# Substitutions in a nanobody against a DUF2750 protein

An aspartate on one of the target's helices sits at the heart of this binding site, surrounded by tyrosines, leucines and other acidic residues. The target is a DUF2750 domain-containing protein from Marinagarivorans algicola, possibly a single domain of it, and the binder is a nanobody. All structures and binding outcomes here are computational estimates, and none has been measured.

Target sequence: MTYTLNDVKELSGEDRYDYFLTVAAEQRELWILINDKQEFLKLYSDELELETLLVWPSADLATQYAQSASEALSAKSIALPQFFMKWVEGLEADHLQVNVFPNDTDDAWIMTAKELKSELQDVINSAF

Starting nanobody: EVQLVESGGGTVQPGGSLRLSCEVSGTGIRVFYVGWDRQAPGKQRELVATIFSSDVTVYADSVKGRFAISRDKDKNTVYLEMNNLKPEDTAVYYCDVLWKPLSGDRRRRSWGQGTQVTVSS

A model of the two together, with the target as the first chain:
Amino acid sequence: MTYTLNDVKELSGEDRYDYFLTVAAEQRELWILINDKQEFLKLYSDELELETLLVWPSADLATQYAQSASEALSAKSIALPQFFMKWVEGLEADHLQVNVFPNDTDDAWIMTAKELKSELQDVINSAF
Amino acid sequence: EVQLVESGGGTVQPGGSLRLSCEVSGTGIRVFYVGWDRQAPGKQRELVATIFSSDVTVYADSVKGRFAISRDKDKNTVYLEMNNLKPEDTAVYYCDVLWKPLSGDRRRRSWGQGTQVTVSS
Repeated sequence: MTYTLNDVKELSGEDRYDYFLTVAAEQRELWILINDKQEFLKLYSDELELETLLVWPSADLATQYAQSASEALSAKSIALPQFFMKWVEGLEADHLQVNVFPNDTDDAWIMTAKELKSELQDVINSAF
Repeated sequence: EVQLVESGGGTVQPGGSLRLSCEVSGTGIRVFYVGWDRQAPGKQRELVATIFSSDVTVYADSVKGRFAISRDKDKNTVYLEMNNLKPEDTAVYYCDVLWKPLSGDRRRRSWGQGTQVTVSS
């Protein structure tokens, strides 16, 4: 990925979501952060009263977010076929939603894993 | 449906300039971004520059400072000004649009037919 991280971080929640859709669909992968115990990074949403899995479009953007964390985190990729077949079901079973390309602002983009799967599939198919 | 009309490609010497245009039209649509991808022979397609509906712009590192993307809302046209062109910029450039019908909820991505940019001495 060759985009500058500063320009992308200044996007609104919706623009970050649109950027995520494009990059993840093109690269056929998305990124999460995990700790040394192999637990993925989650963030509680007060508004939705549930936990969310944090996802990023690239390792660099995930790693940059990790620099502000108080614990050591590593970027891990999830191939989209694996996300669609296994992660969506797991997240639904655990009552987790997905927080897409988060930053420190109030404009978080949170959606269900099933919705994210559908949106990614539509972008992949429309880019035919 | 969205329609894309691309123009502005060509052949230039290293250090030259070109301006690409992409006119984006369609009835009952919302456009989320317009930009350009490029694909050189034997290479993967890559994002080059994007302008979002918020007017925020994003560039690939390899073109930042040399390329500028802008929008003319009156003409529904997005421009890519390419300056100080290098042989490695040689590629087919595709207008890239993320959009949806106003009557629907699902985002769609469309690309133009592509325009060749060749930088050769």

Numbering is sequential along each chain and follows no antibody scheme. The central aspartate is target D18, on a helical face running from E14 to E26. The site also takes in the target's N-terminal stretch, T2 to L11, and its C-terminal helix, S118 to A127. Each candidate is built from the best design so far and compared with it.

## F52->R, S54->N and Y59->L

In the binder's CDR2, F52 rests against target L11, D15 and Y19, S54 hydrogen bonds to D15, and Y59 pairs its backbone with that of T4. Probably, F52->R, S54->N and Y59->L together leave the binder binding far less tightly.

The complex cannot be modelled reliably. A charged arginine may suit the partly hydrophobic patch poorly, but no single substitution can be blamed. The starting design stays.

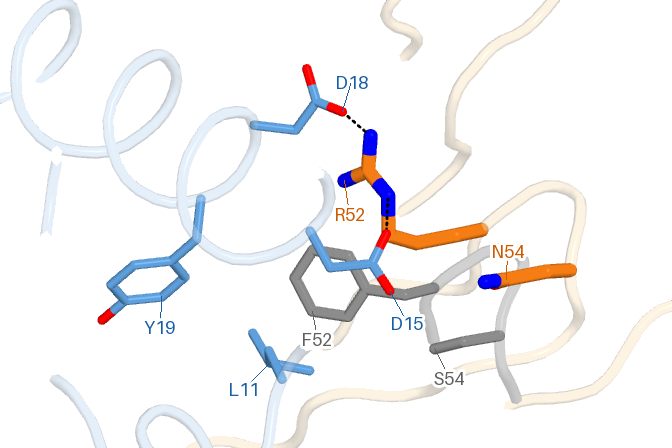
F52->R and S54->N near target L11, D15, D18 and Y19, with old side chains gray, new ones orange and target residues blue. Only one of the repeated predictions is pictured each time, with dashes for its possible hydrogen bonds; the text counts only contacts that most of the models share.

## Y33->P, R107->A and R108->Q

Binder Y33 in CDR1 touches and hydrogen bonds to target T22. In CDR3, R107 forms salt bridges with E14 and D18 and lies against Y17, D18 and L21, while R108 touches S126. Once Y33->P, R107->A and R108->Q are in the sequence, predicted affinity is much lower.

No dependable binding mode emerges. Removing positive charge opposite an acidic surface and constraining CDR1 with proline could both contribute. None is kept.

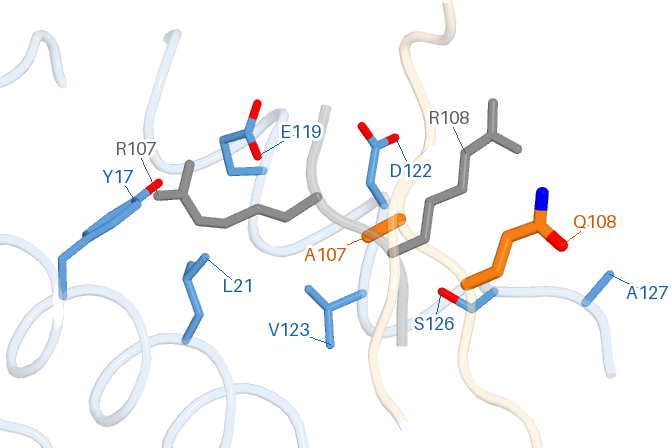
R107->A and R108->Q beside target Y17, L21, D122 and S126.

## R107->H

This candidate changes only binder R107, the salt-bridge partner of target E14 and D18. If the binder is edited by R107->H, it is expected to bind far less strongly.

Its placement on the target becomes uncertain. Histidine is shorter and mostly neutral, so it probably cannot reach across Y17 and L21 and pair with the acids. Arginine stays.

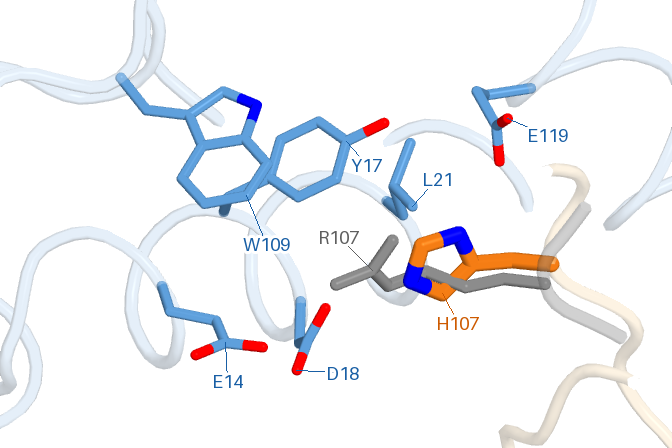
R107->H among target E14, Y17, D18 and L21.

## F52->M, T57->Y and R107->N

Binder F52 covers target L11, D15 and Y19, T57 in CDR2 only grazes D7, and R107 pairs with E14 and D18. F52->M, T57->Y and R107->N are predicted to leave the binder binding much less tightly.

There is no trustworthy model of the new contacts. Losing R107 could be enough to explain this, so little is learned about the other substitutions. All are dropped.

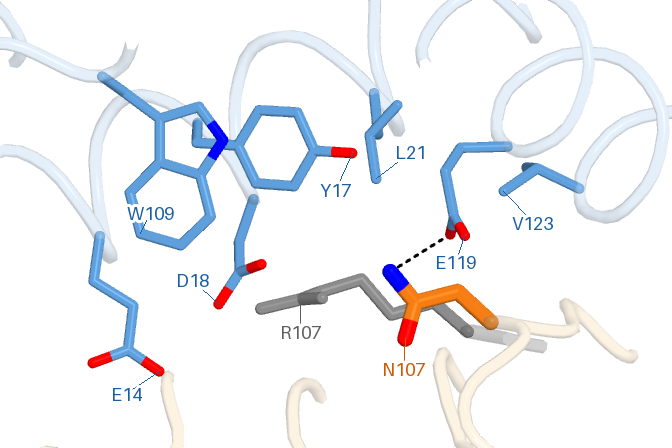
R107->N with target E14, Y17, D18 and L21.

## F32->L

Binder F32 in CDR1 leans on target D18. Once F32->L is in the sequence, computed affinity is higher.

Leucine touches the same aspartate, and the salt bridge from binder R30 to target E14 disappears. These contacts do not explain the gain. This candidate becomes the best design so far.

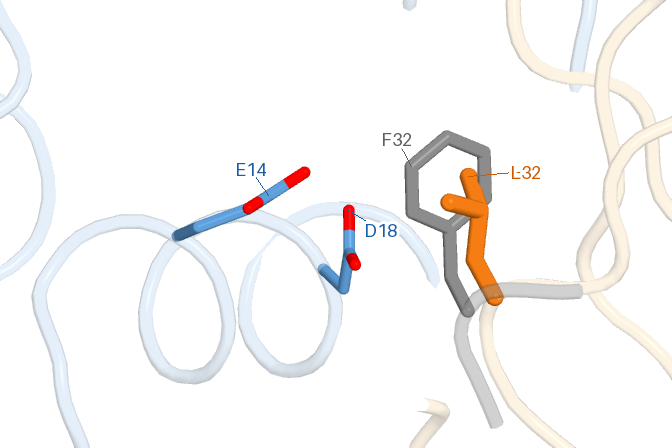
F32->L next to target E14 and D18.

## Y33->L, F52->N and R109->V

Binder Y33 now touches target T22, and F52 touches L11 and D15. R109 in CDR3 forms a salt bridge with E26, contacts T22 and V123, and makes backbone hydrogen bonds with S126 and A127. With Y33->L, F52->N and R109->V, the binder is expected to bind less strongly.

L33 meets Y19, and N52 hydrogen bonds to D15 while binder S54 loses that bond. V109 stays against the C-terminal helix but gives up E26, which now lies close to the like charge of binder D96. Lost packing and charge pairing may both matter, and the set is discarded.

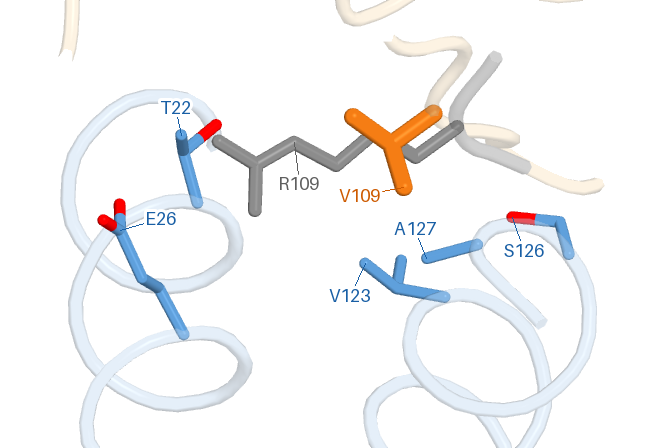
R109->V near target T22, E26, V123, S126 and A127.

## R106->L

Binder R106 in CDR3 lies against target D122 and forms a salt bridge with it. In the prediction, R106->L leaves the binder binding less tightly.

Leucine still touches D122 but cannot pair with its charge, a plausible cost in this design even though the bridge from binder R30 to target E14 returns. R106 is retained.

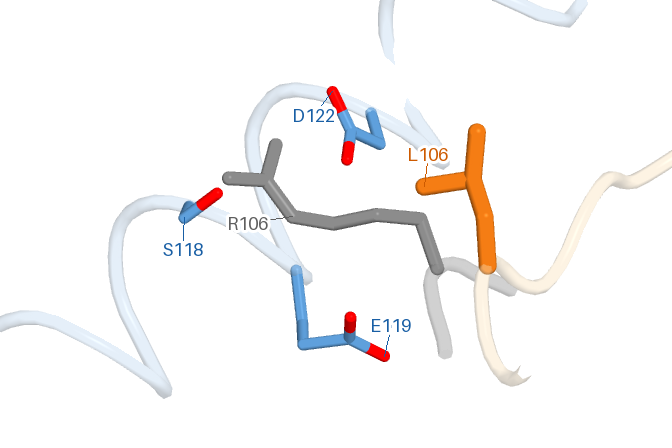
R106->L facing target S118, E119 and D122.

## V56->I

In the best design so far, binder V56 in CDR2 contacts target M1 and Y3. Once V56->I is in the sequence, predicted affinity is about the same.

Isoleucine meets E10 and L11 instead. Binder R30 regains target E14, and binder V58 loses V8. The extra carbon seems to trade contacts without net benefit, and valine stays.

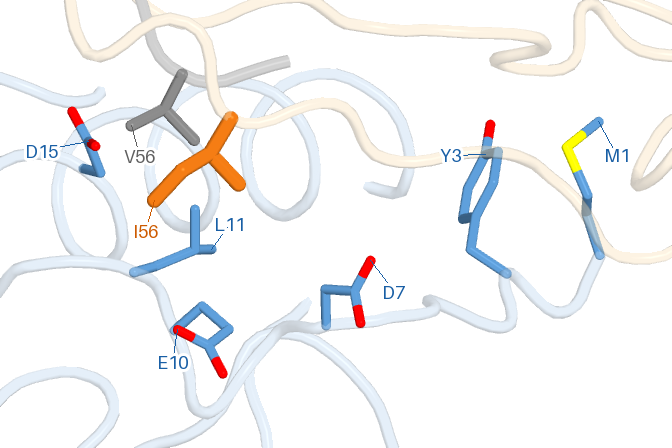
V56->I near target M1, Y3, E10 and L11.

## R107->I

Binder R107 still bridges target E14 and D18 while lying along Y17 and L21. If the binder is edited by R107->I, it is predicted to bind far less strongly.

No reliable complex is obtained. Isoleucine could in principle suit Y17 and L21, so hydrophobic character alone appears insufficient here. The substitution is rejected.

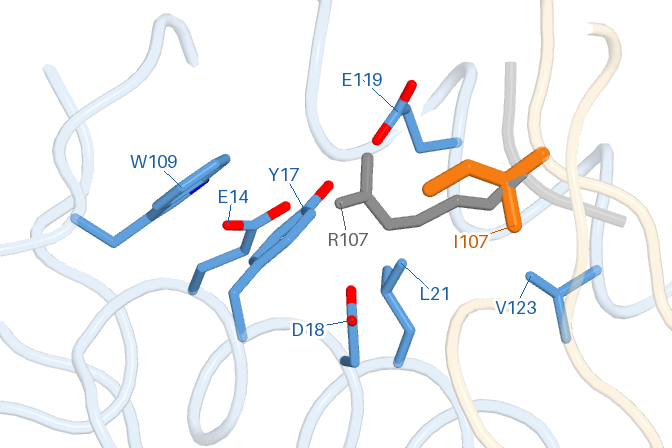
R107->I among target E14, Y17, D18 and L21.

## L32->V, V58->I and Y59->V

Binder L32 touches target D18, and V58 in CDR2 sits against Y3, L5 and V8. Y59 contacts T2 and pairs its backbone with Y3 and L5. Together, L32->V, V58->I and Y59->V are expected to leave the binder binding less tightly.

V32 and V59 preserve the earlier contacts, I58 also reaches L11 and Y19, and binder D61 gains a hydrogen bond to target T4. Nothing in these contacts accounts for the decline. The best design so far is unchanged.

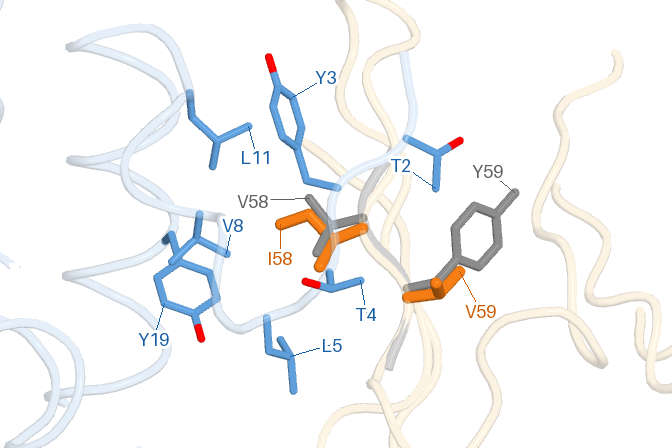
V58->I and Y59->V along target T2, Y3, L5, V8, L11 and Y19.

## R107->S

Here serine replaces the binder arginine that spans target E14, Y17, D18 and L21. Once R107->S is in the sequence, modelled affinity is much lower.

The binding mode is again unresolved. A small polar group evidently does no better than histidine or isoleucine, suggesting a need for arginine's length and charge. R107 remains.

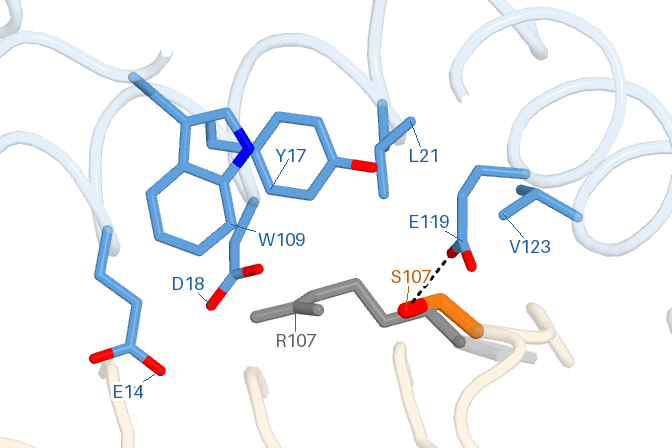
R107->S beside target E14, Y17, D18 and L21.

## F52->H

Binder F52 rests on target L11 and D15. If the binder is edited by F52->H, it is computed to bind less strongly.

Histidine touches and hydrogen bonds to D15 but leaves L11, and the binder shifts on the target. Binder S54 loses its bond to D15, and Y33 moves from T22 toward D15 and Y19. As with asparagine, a polar residue here seems to compete with S54 while sacrificing hydrophobic contact. Phenylalanine stays.

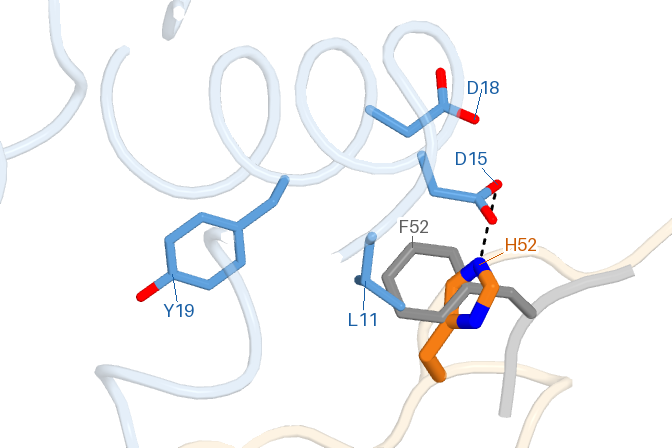
F52->H with target L11, D15, D18 and Y19.

## Y33->L

Binder Y33 lies against target T22. Made alone, Y33->L is predicted to leave the binder binding much more tightly.

Leucine contacts D18. Binder V58 gains target Y19, and framework R45 gains contact with E26 and a backbone hydrogen bond with Q27. A smaller side chain may let the binder settle closer to the helix. The earlier decline with L33 therefore probably came from the accompanying F52->N and R109->V. This is the new best design so far.

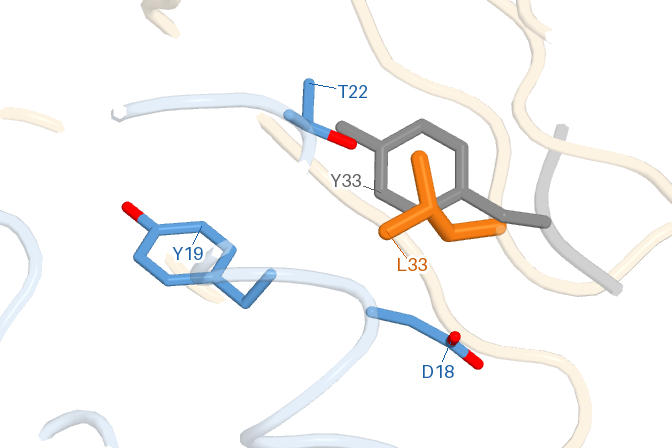
Y33->L facing target D18, Y19 and T22.

## D55->G, R106->L and R108->K

Binder D55 in CDR2 has no consistent target contact. R106 now hydrogen bonds to target S118 and forms salt bridges with E119 and D122, while R108 touches S126. Once D55->G, R106->L and R108->K are in the sequence, predicted affinity is lower.

G55 stays clear of the target, and L106 touches the same residues without the polar bonds. K108 keeps S126 and adds a salt bridge with D122, perhaps compensating in part. None is carried forward.

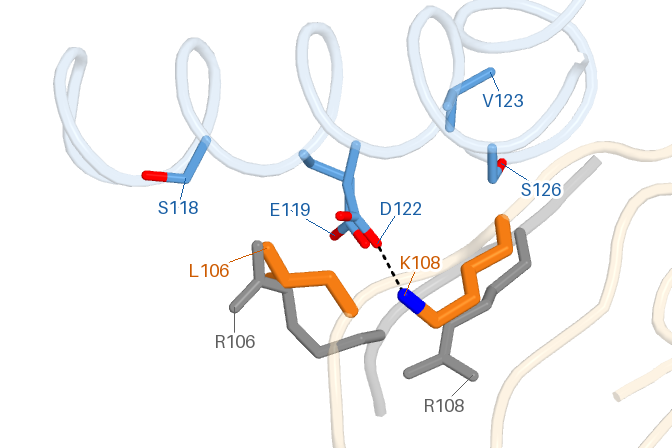
R106->L and R108->K along target S118, E119, D122 and S126.

## R106->L with L33 in place

This candidate replaces only binder R106, which bonds to target S118, E119 and D122. With R106->L, the binder is expected to bind far less strongly.

Leucine merely touches E119 and D122, and the contacts from binder R45 to target Q27 and from V58 to Y19 vanish. The penalty exceeds the earlier one, possibly because arginine has a richer polar network in this design. It is not adopted.

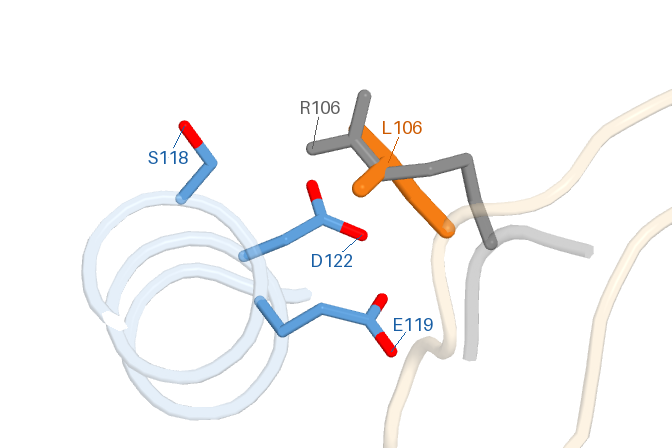
R106->L against target S118, E119 and D122.

## L32->F, V56->S and R106->L

Binder L32 touches target D18, V56 now touches E10 and L11, and R106 bonds to S118, E119 and D122. In combination, L32->F, V56->S and R106->L are predicted to leave the binder binding more tightly.

F32 keeps D18, S56 only brushes L11 and D15, and L106 lies against S118, E119 and D122. In the binder framework, D37 and L47 gain target Y3, with D37 hydrogen bonding to it and leaving the like charge of E26, while R45 loses E26 and Q27. This rearrangement may offset the lost arginine, but no substitution can be credited individually. All are kept.

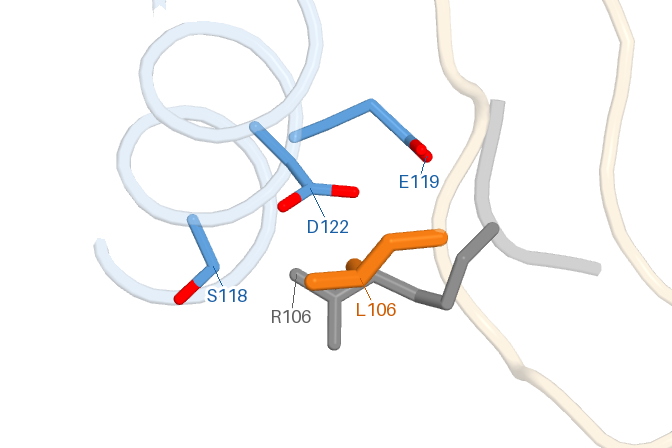
R106->L alongside target S118, E119 and D122.

## The resulting design

That candidate is the best overall. It carries Y33->L, V56->S and R106->L, with F32 restored. Its interface is confidently modelled, and it is predicted to bind far more tightly than the start.

Final nanobody: EVQLVESGGGTVQPGGSLRLSCEVSGTGIRVFLVGWDRQAPGKQRELVATIFSSDSTVYADSVKGRFAISRDKDKNTVYLEMNNLKPEDTAVYYCDVLWKPLSGDLRRRSWGQGTQVTVSS

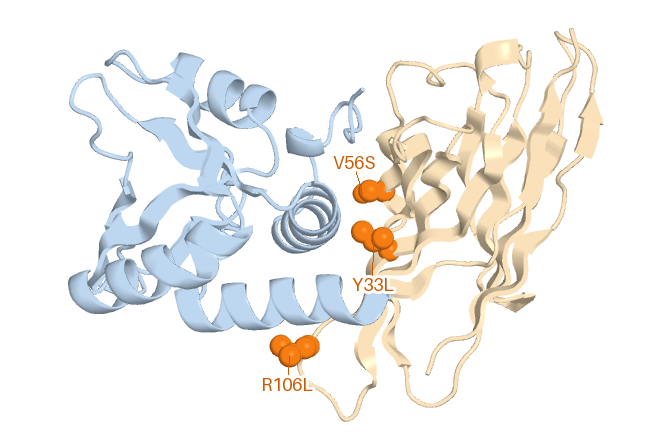
The whole final complex, with the target pale blue, the binder pale orange and side chains that differ from the start as orange spheres.

## What the predictions favor

The clearest preference is for arginine at binder position 107, pairing with target E14, D18 and finally E119 while lying across Y17 and L21. Position 52 favors phenylalanine over L11, D15 and Y19, leaving S54 to hydrogen bond with D15. Position 33 favors leucine over tyrosine against D18 and T22.

In the final model, binder R30, R108 and R109 pair with target E14, D122 and E26, and L47, V58 and the Y59 backbone hold the N-terminal stretch, though their individual contributions are not isolated. Positions 32 and 106 depend on context: leucine at 106 is unfavorable alone and succeeds only alongside F32 and S56.

The predictions argue against shorter, uncharged residues at 107, polar replacements at 52, and removing positive charge opposite this acidic surface without compensating changes.